User: The site on this target, an adhesin domain-containing protein, is mostly loops, with exposed hydrophobic side chains among positive charges and open backbone groups. How can a helical minibinder cover the greasy parts while satisfying the polar ones?

The target sequence is: MNGTYNITMQTPVGMEKGTITFSQTGDVLSGSMNILRSSNVFSDGKVEGNAFEFSGEIKKLITKIPFTAKGMIDGDLLTAVADTKYGNLKIKGNRA

The 84-residue starting binder is: SFEGLNPAEILVKAKALIVEVRLELPEIRADIARLEKIIAEKGGEEFLSPSTKTLYPDLKKDYPDYQKFLAELKVTRDSSKANS

The two are predicted to dock like this:
Amino acid sequence: MNGTYNITMQTPVGMEKGTITFSQTGDVLSGSMNILRSSNVFSDGKVEGNAFEFSGEIKKLITKIPFTAKGMIDGDLLTAVADTKYGNLKIKGNRA
Amino acid sequence: SFEGLNPAEILVKAKALIVEVRLELPEIRADIARLEKIIAEKGGEEFLSPSTKTLYPDLKKDYPDYQKFLAELKVTRDSSKANS
């Protein structure tokens, strides 16, 4: 699942655009997510088959939004959900 | 955080943070405006989804917190400029 995906995330205030970059080593998922003008690096994500999971925190200057993202890769298609205090935010993406 | 920085480093960091706050404030205001439009269309806050009922108070708090932070950054910038 290595590579960069152009993503959209559905939020209560509208659709936000960003990217996810994956780097997989065995069952371990590393990479970064750029969304909401926030960059998140992760190195403890998990992969099982075509399914993935990672956690992080959308950090703005004052605001922090912890999340857990779970999803799947099917070829070039990424689908996921980020679980946050603002609900389950749907993510869709395509390989860049 | 400005811990361990000399006045010249503080000045550079404070200027950069001021730029970032000035980018984020309009976004927060726009989000509040969109939510207030939804509230008006639905006839009151009680008709918002659970997610939106959580987000709206948070944005209403965030906006003045960012304004306060901006004011503090400007004081820091001016103090660092005088000492650099």
């Amino acid at each position: 699942m290595n590579g960069t995906y152009n993503i959209t995330m559905q939020t209560p205030v509208g659709m936000e655009k960003g990217t996810i970059t994956f780097s997989q080593t065995g069952d371990v998922l590393s990479g970064s997510m750029n969304i909401l003008r926030s960059s998140n690096v992760f190195s403890d994500g998990k992969v099982e088959g075509n399914a993935f999971e990672f956690s992080g925190e959308i950090k703005k200057l004052i605001t922090k939004i912890p999340f857990t993202a779970k999803g799947m890769i099917d070829g070039d298609l990424l689908t996921a959900v980020a679980d946050t205090k603002y609900g389950n935010l749907k993510i869709k993406g395509n390989r860049a | 955080s400005f811990e361990g920085l000399n006045p010249a480093e503080i000045l550079v960091k404070a200027k950069a943070l001021i730029v970032e706050v000035r980018l984020e404030l309009p976004e927060i205001r726009a989000d509040i405006a969109r939510l207030e439009k939804i509230i008006a269309e639905k006839g009151g806050e009680e008709f918002l989804s659970p997610s939106t009922k959580t987000l709206y108070p948070d944005l209403k708090k965030d906006y003045p917190d960012y304004q306060k932070f901006l004011a503090e950054l400007k004081v820091t910038r001016d103090s660092s400029k005088a000492n650099s």

Reply: It needs nonpolar surfaces that fit closely, and polar groups at the right distance and angle to pair up. All structures and outcomes here are computed predictions, untested by experiment. Each mutant is made from, and compared with, the best design so far, called the template.

User: What happens with V21→Y in helix 1, plus D58→V and Y66→A in helix 2?

Reply: V21 rests against target L61. D58 forms a salt bridge with target K85 and hydrogen bonds to target Y86, while Y66 lies against target L61 and I62 and bonds to their backbone. Predicted affinity is far lower, with no reliable placement of the binder. Stripping polar contacts from both patches is a plausible cause, though no replacement can be blamed alone.

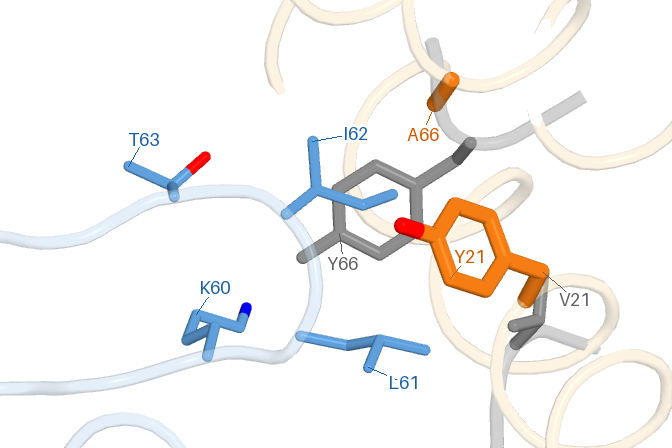
Binder Y66→A and V21→Y are shown near target K60, L61, I62 and T63, with old side chains gray, new ones orange and target residues blue. Here and below, any dashes link polar atoms that lie close in one sampled model; a bond that most other predictions lack is treated as absent in the text.

User: What about E24→T?

Reply: E24, in helix 1, leans on target K60 without forming a salt bridge. The mutant has higher predicted affinity and becomes the template. T24 keeps that contact and hydrogen bonds to target R37, which also gains a salt bridge from binder E20. Binder Y66 trades its backbone bond to target L61 for bonds to the backbone of target K60 and T63. The shorter side chain may let the helices settle better, despite giving up a negative charge near basic residues.

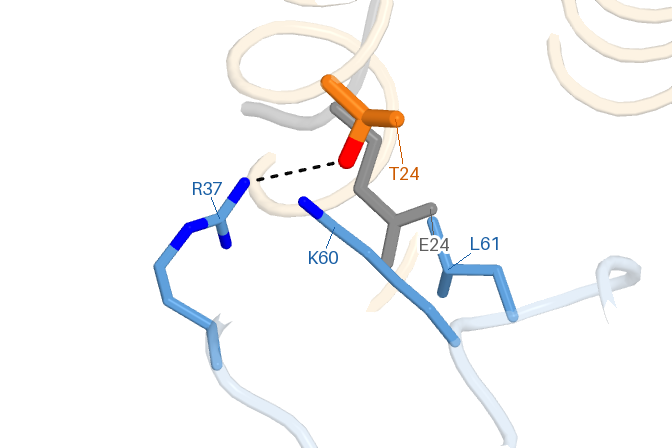
Binder E24→T is shown with target R37, K60 and L61.

User: How do E27→D, T54→S and Y66→F fare together?

Reply: E27, in helix 1, pairs with the charges of target R37 and K60. In helix 2, T54 touches target Y86, and Y66 bonds to target K60 and T63. Predicted affinity falls sharply, and the bound arrangement becomes uncertain. Each replacement looks conservative, but a shorter acid, a lost methyl and a lost hydroxyl may add up to a large defect.

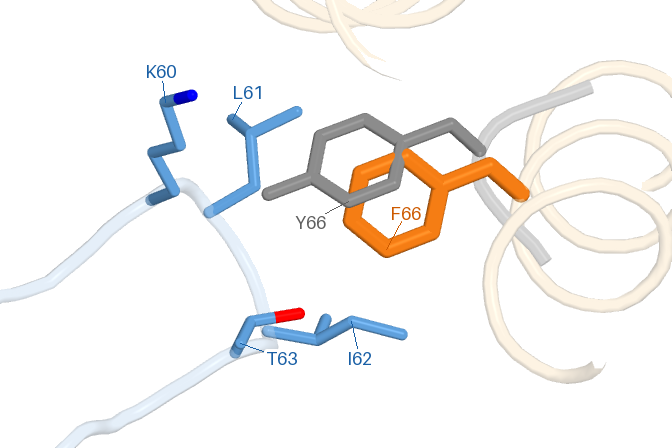
Binder Y66→F appears beside target K60, L61, I62 and T63.

User: And D31→M?

Reply: D31 sits in helix 1 against target V13. Predicted affinity is about the same, so D31 stays. Methionine meets the same valine, suggesting that extra hydrophobic length finds little more to cover.

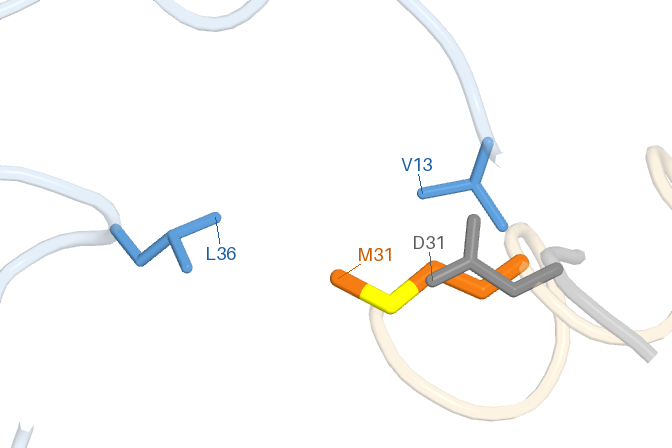
Binder D31→M is drawn with target V13 and L36.

User: What comes of L23→F, L35→I and D62→N?

Reply: In helix 1, L23 grazes target R37 and L35 contacts target V13. In helix 2, D62 only brushes target T63 in this template. There is no real change in predicted affinity, and none is kept. The new residues reproduce those contacts, and binder Y66 settles against target T63. These positions seem tolerant of such swaps.

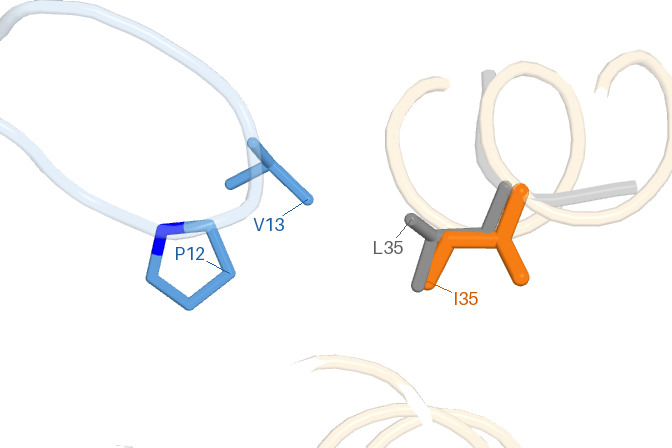
Binder L35→I is shown near target P12 and V13.

User: Suppose the replacements are E27→L, D58→Y and F69→Y.

Reply: E27 makes salt bridges to target R37 and K60, D58 engages target K85 and Y86, and F69 in helix 2 lies against target I62. This mutant has much lower predicted affinity and no trustworthy pose. Removing acids that face the target's positive charges probably hurts, but their effects cannot be separated from that of the new hydroxyl at binder position 69.

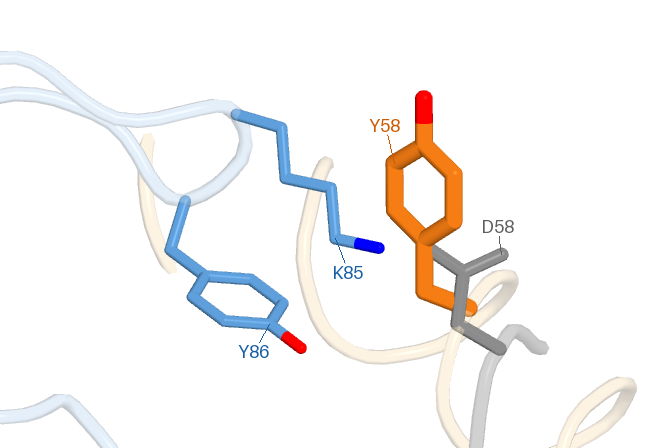
Binder D58→Y is pictured with target K85 and Y86.

User: What does Y66→F do by itself?

Reply: The Y66 ring covers target L61 and I62, and the residue hydrogen bonds to the backbone of target K60 and to both backbone and side chain of target T63. Predicted affinity is lower, so tyrosine stays. Phenylalanine contacts target L61, I62 and T63 but makes none of those bonds. Since only the hydroxyl is removed, it appears to contribute something that ring contact cannot replace.

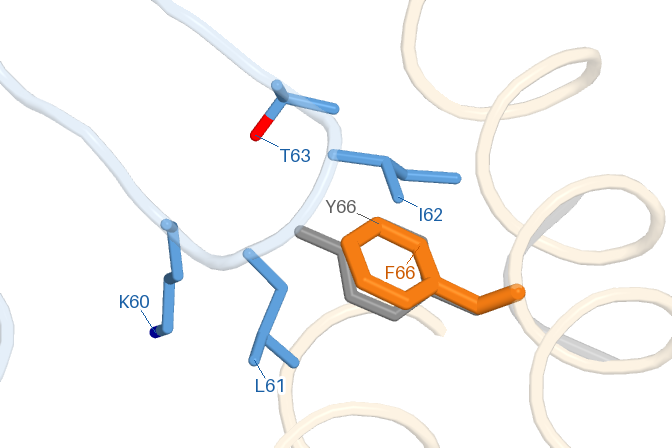
Binder Y66→F is shown among target K60, L61, I62 and T63.

User: How about L55→Y?

Reply: L55, in helix 2, nestles against target P12 and Y86. The replacement lowers predicted affinity and is dropped. Tyrosine keeps both contacts and reaches target V13, but binder E20 and T24 lose their polar links to target R37. The larger ring may shift the binder, so that a local gain carries a cost on the other helix.

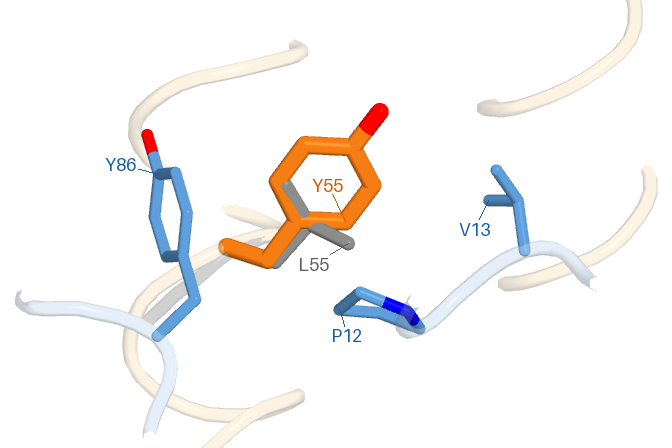
Binder L55→Y appears with target P12, V13 and Y86.

User: What is the effect of T52→Q?

Reply: T52, in helix 2, scarcely reaches target P12. Predicted affinity is higher, and Q52 joins T24 in the template. Glutamine lies against that proline and hydrogen bonds to its backbone, probably because the longer side chain brings an amide within reach of the carbonyl. Nearby, binder S51 shifts its packing from target Y86 to P12 while bonding to the Y86 backbone, and binder L55 picks up target V13.

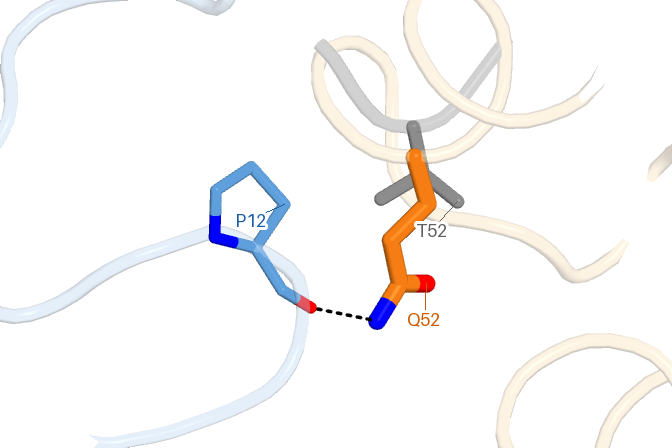
Binder T52→Q is drawn beside target P12.

User: And S51→G, next door?

Reply: S51 touches target P12 and bonds to the backbone of target Y86. Predicted affinity holds roughly steady, and the template keeps serine. Glycine makes only glancing contact with either residue, so the serine's hydrogen bond seems to add little net benefit.

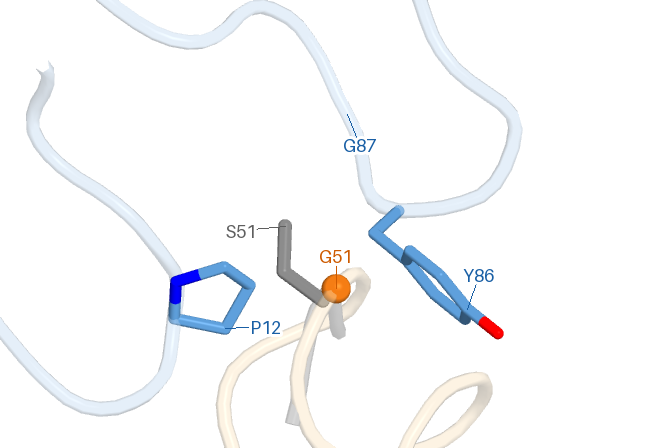
Binder S51→G is shown with target P12, Y86 and G87.

User: What happens with D62→Q?

Reply: D62 has only faint contact with target T63. Predicted affinity is essentially unchanged, and D62 remains. Glutamine just skims target T63 and Y86. As with asparagine earlier, losing this charge seems to matter little, perhaps because it has no salt bridge to give up.

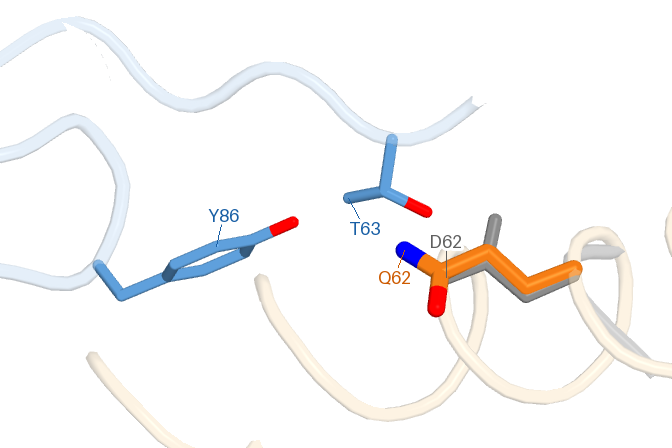
Binder D62→Q is pictured near target T63 and Y86.

User: How does V21→A compare?

Reply: V21 sits against target L61. The mutant is about level in predicted affinity, so the template is unaltered. Alanine hardly reaches that leucine, and binder T24 loses contact with target K60. Neither contact appears to carry much weight.

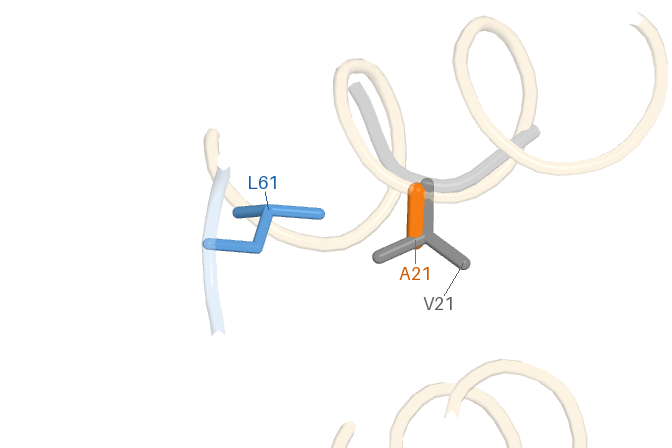
Binder V21→A appears next to target L61.

User: What about combining L55→Y, D62→Y and Y66→Q?

Reply: L55 now contacts target P12, V13 and Y86, and D62 grazes target T63. Y66 covers target L61 and I62 while bonding to target K60 and T63. Predicted affinity is far lower. Y55 keeps the leucine's partners, and Y62 meets target T63 and bonds to target Y86, but Q66 retains only contact with target I62. Binder T24 also parts from target K60, and binder S51 loses its backbone bond. The single mutants make positions 55 and 66 the likely culprits, and the new contacts at 62 do not compensate.

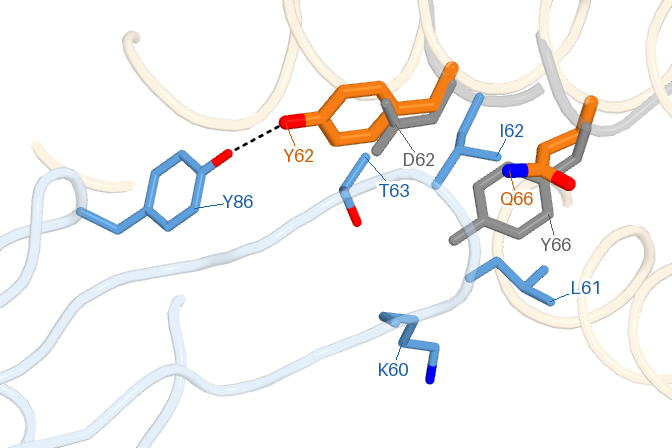
Binder Y66→Q and D62→Y are shown with target K60, L61, I62, T63 and Y86.

User: What follows from T24→W, R34→I and L35→A, all in helix 1?

Reply: T24 bonds to target R37 and touches target K60 and L61. R34 brushes target V13, which L35 contacts more fully. Predicted affinity drops a long way, leaving no dependable pose from which to read contacts. Tryptophan may be too bulky for the threonine's space, and alanine may uncover the valine, but neither idea is tested alone.

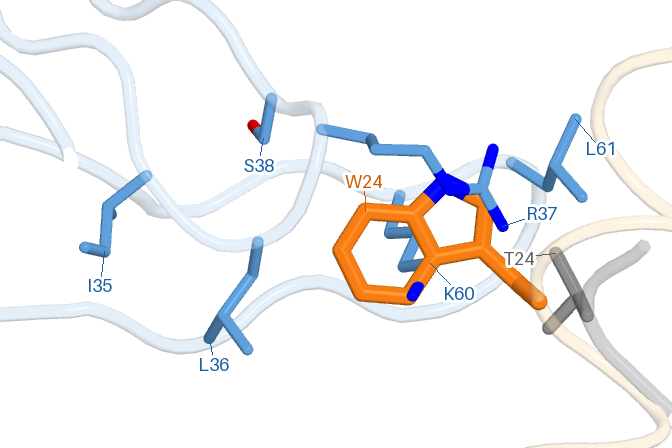
Binder T24→W is overlaid on the template's pose, near target residues including R37, K60 and L61.

User: And L17→M, V21→A and R34→K, on the same helix?

Reply: L17 is at the edge of contact with target L61, V21 rests on it, and R34 lightly touches target V13. Predicted affinity comes out higher, and all three enter the template. M17 lies against target L61 while A21 hardly meets it, and K34 hydrogen bonds to the backbone of target V13. Binder Y66 gains packing with target T63, and binder T24 loses it with target K60. Because V21→A alone is neutral, the flexible methionine, the lysine or the combination probably explains the gain.

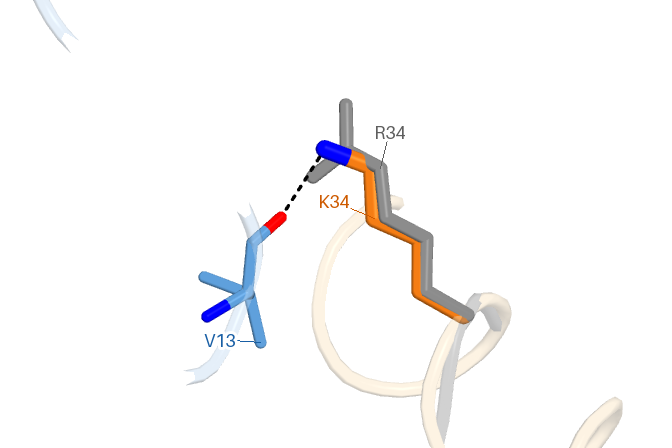
Binder R34→K is drawn with target V13.

User: How do Q52→S, D58→P and F69→D turn out?

Reply: Q52 bonds to the backbone of target P12, D58 holds target K85 and Y86, and F69 covers target L61 and I62. Predicted affinity is much lower, and the binder's position is unresolved. Any of them could contribute: serine has less reach, proline tends to disrupt helices, and aspartate puts a charge against hydrophobic side chains.

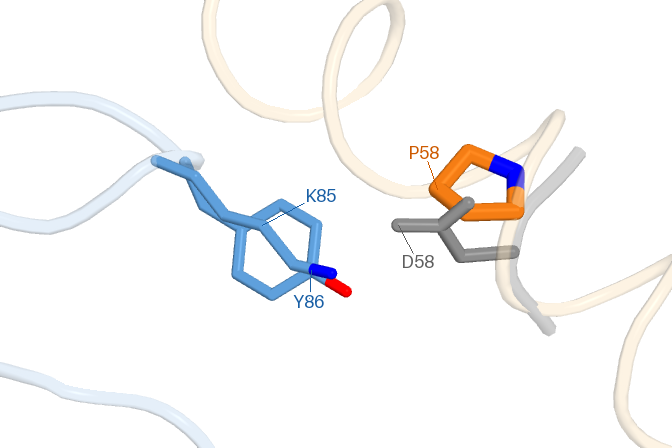
Binder D58→P is overlaid on the template's pose beside target K85 and Y86.

User: What does S51→G do in the current template?

Reply: S51 still meets target P12 and bonds to the backbone of target Y86. Again predicted affinity barely moves, and serine stays. Glycine only grazes both, and binder Y66 loses its packing with target T63. A similar result in another background supports a minor role for this serine.

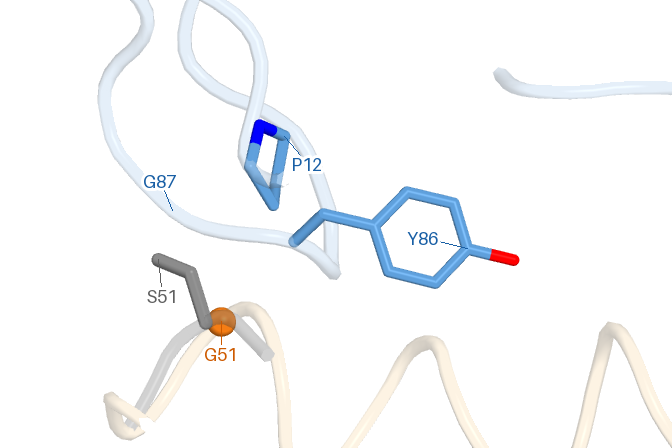
Binder S51→G appears near target P12, Y86 and G87.

User: What about A21→Y?

Reply: A21 makes marginal contact with target L61. The mutant's predicted affinity is lower, so alanine is retained. Y21 and binder T24 now contact that leucine, and binder I28 meets target K60. However, binder M17 loses target L61, and target R37 loses both its salt bridge to binder E20 and its contact with binder L23. Since valine and alanine are both tolerated, the large ring probably displaces more useful neighbors.

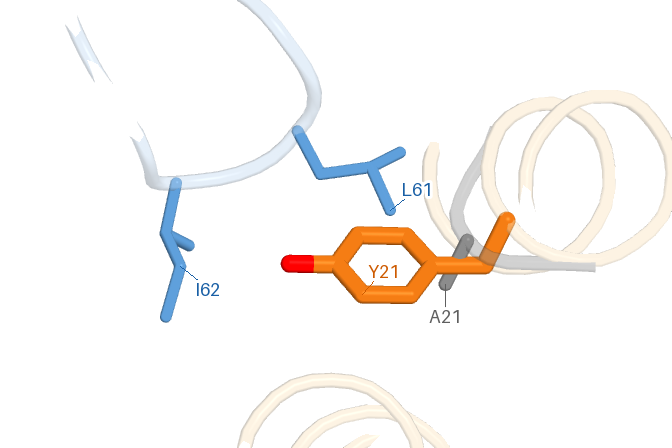
Binder A21→Y is shown with target L61 and I62.

User: Which design is best overall?

Reply: The template carrying L17→M, V21→A, E24→T, R34→K and T52→Q has far higher predicted affinity than the start, and a confidently modelled interface.

Its sequence is: SFEGLNPAEILVKAKAMIVEARLTLPEIRADIAKLEKIIAEKGGEEFLSPSQKTLYPDLKKDYPDYQKFLAELKVTRDSSKANS

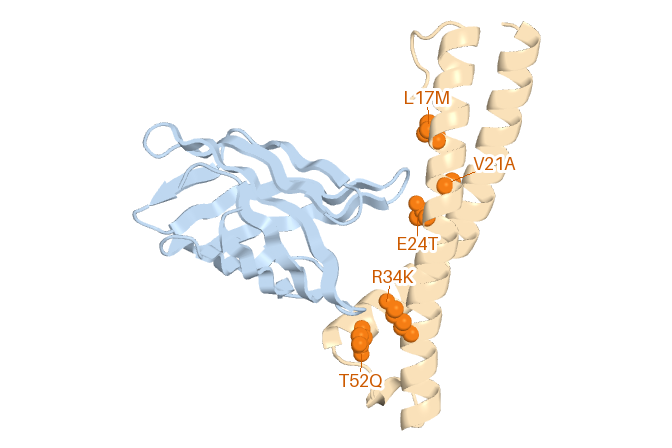
The whole complex is shown with the target pale blue, the binder pale orange and side chains that differ from the start as orange spheres.

User: What does this target want from a binder?

Reply: The predictions favor hydrophobic cover joined to well-placed hydrogen bonds. The clearest evidence supports tyrosine at binder position 66, with its ring on target L61 and I62 and its hydroxyl paired nearby; a small polar threonine at 24 for target R37; and glutamine at 52 to reach the backbone of target P12.

They also favor keeping binder acids E27 and D58 opposite target R37, K60 and K85, and binder F69 over target L61 and I62, though these are only varied in combinations. Binder M17 and K34 are likewise supported as part of a group. Leucine suits binder position 55, against target P12, V13 and Y86.

Binder positions 23, 31, 35, 51 and 62 tolerate some change without benefit. The predictions argue against bulky tyrosine at 21 or 55, against removing the hydroxyl at 66, and against gaining local contact at the expense of the polar links to target R37.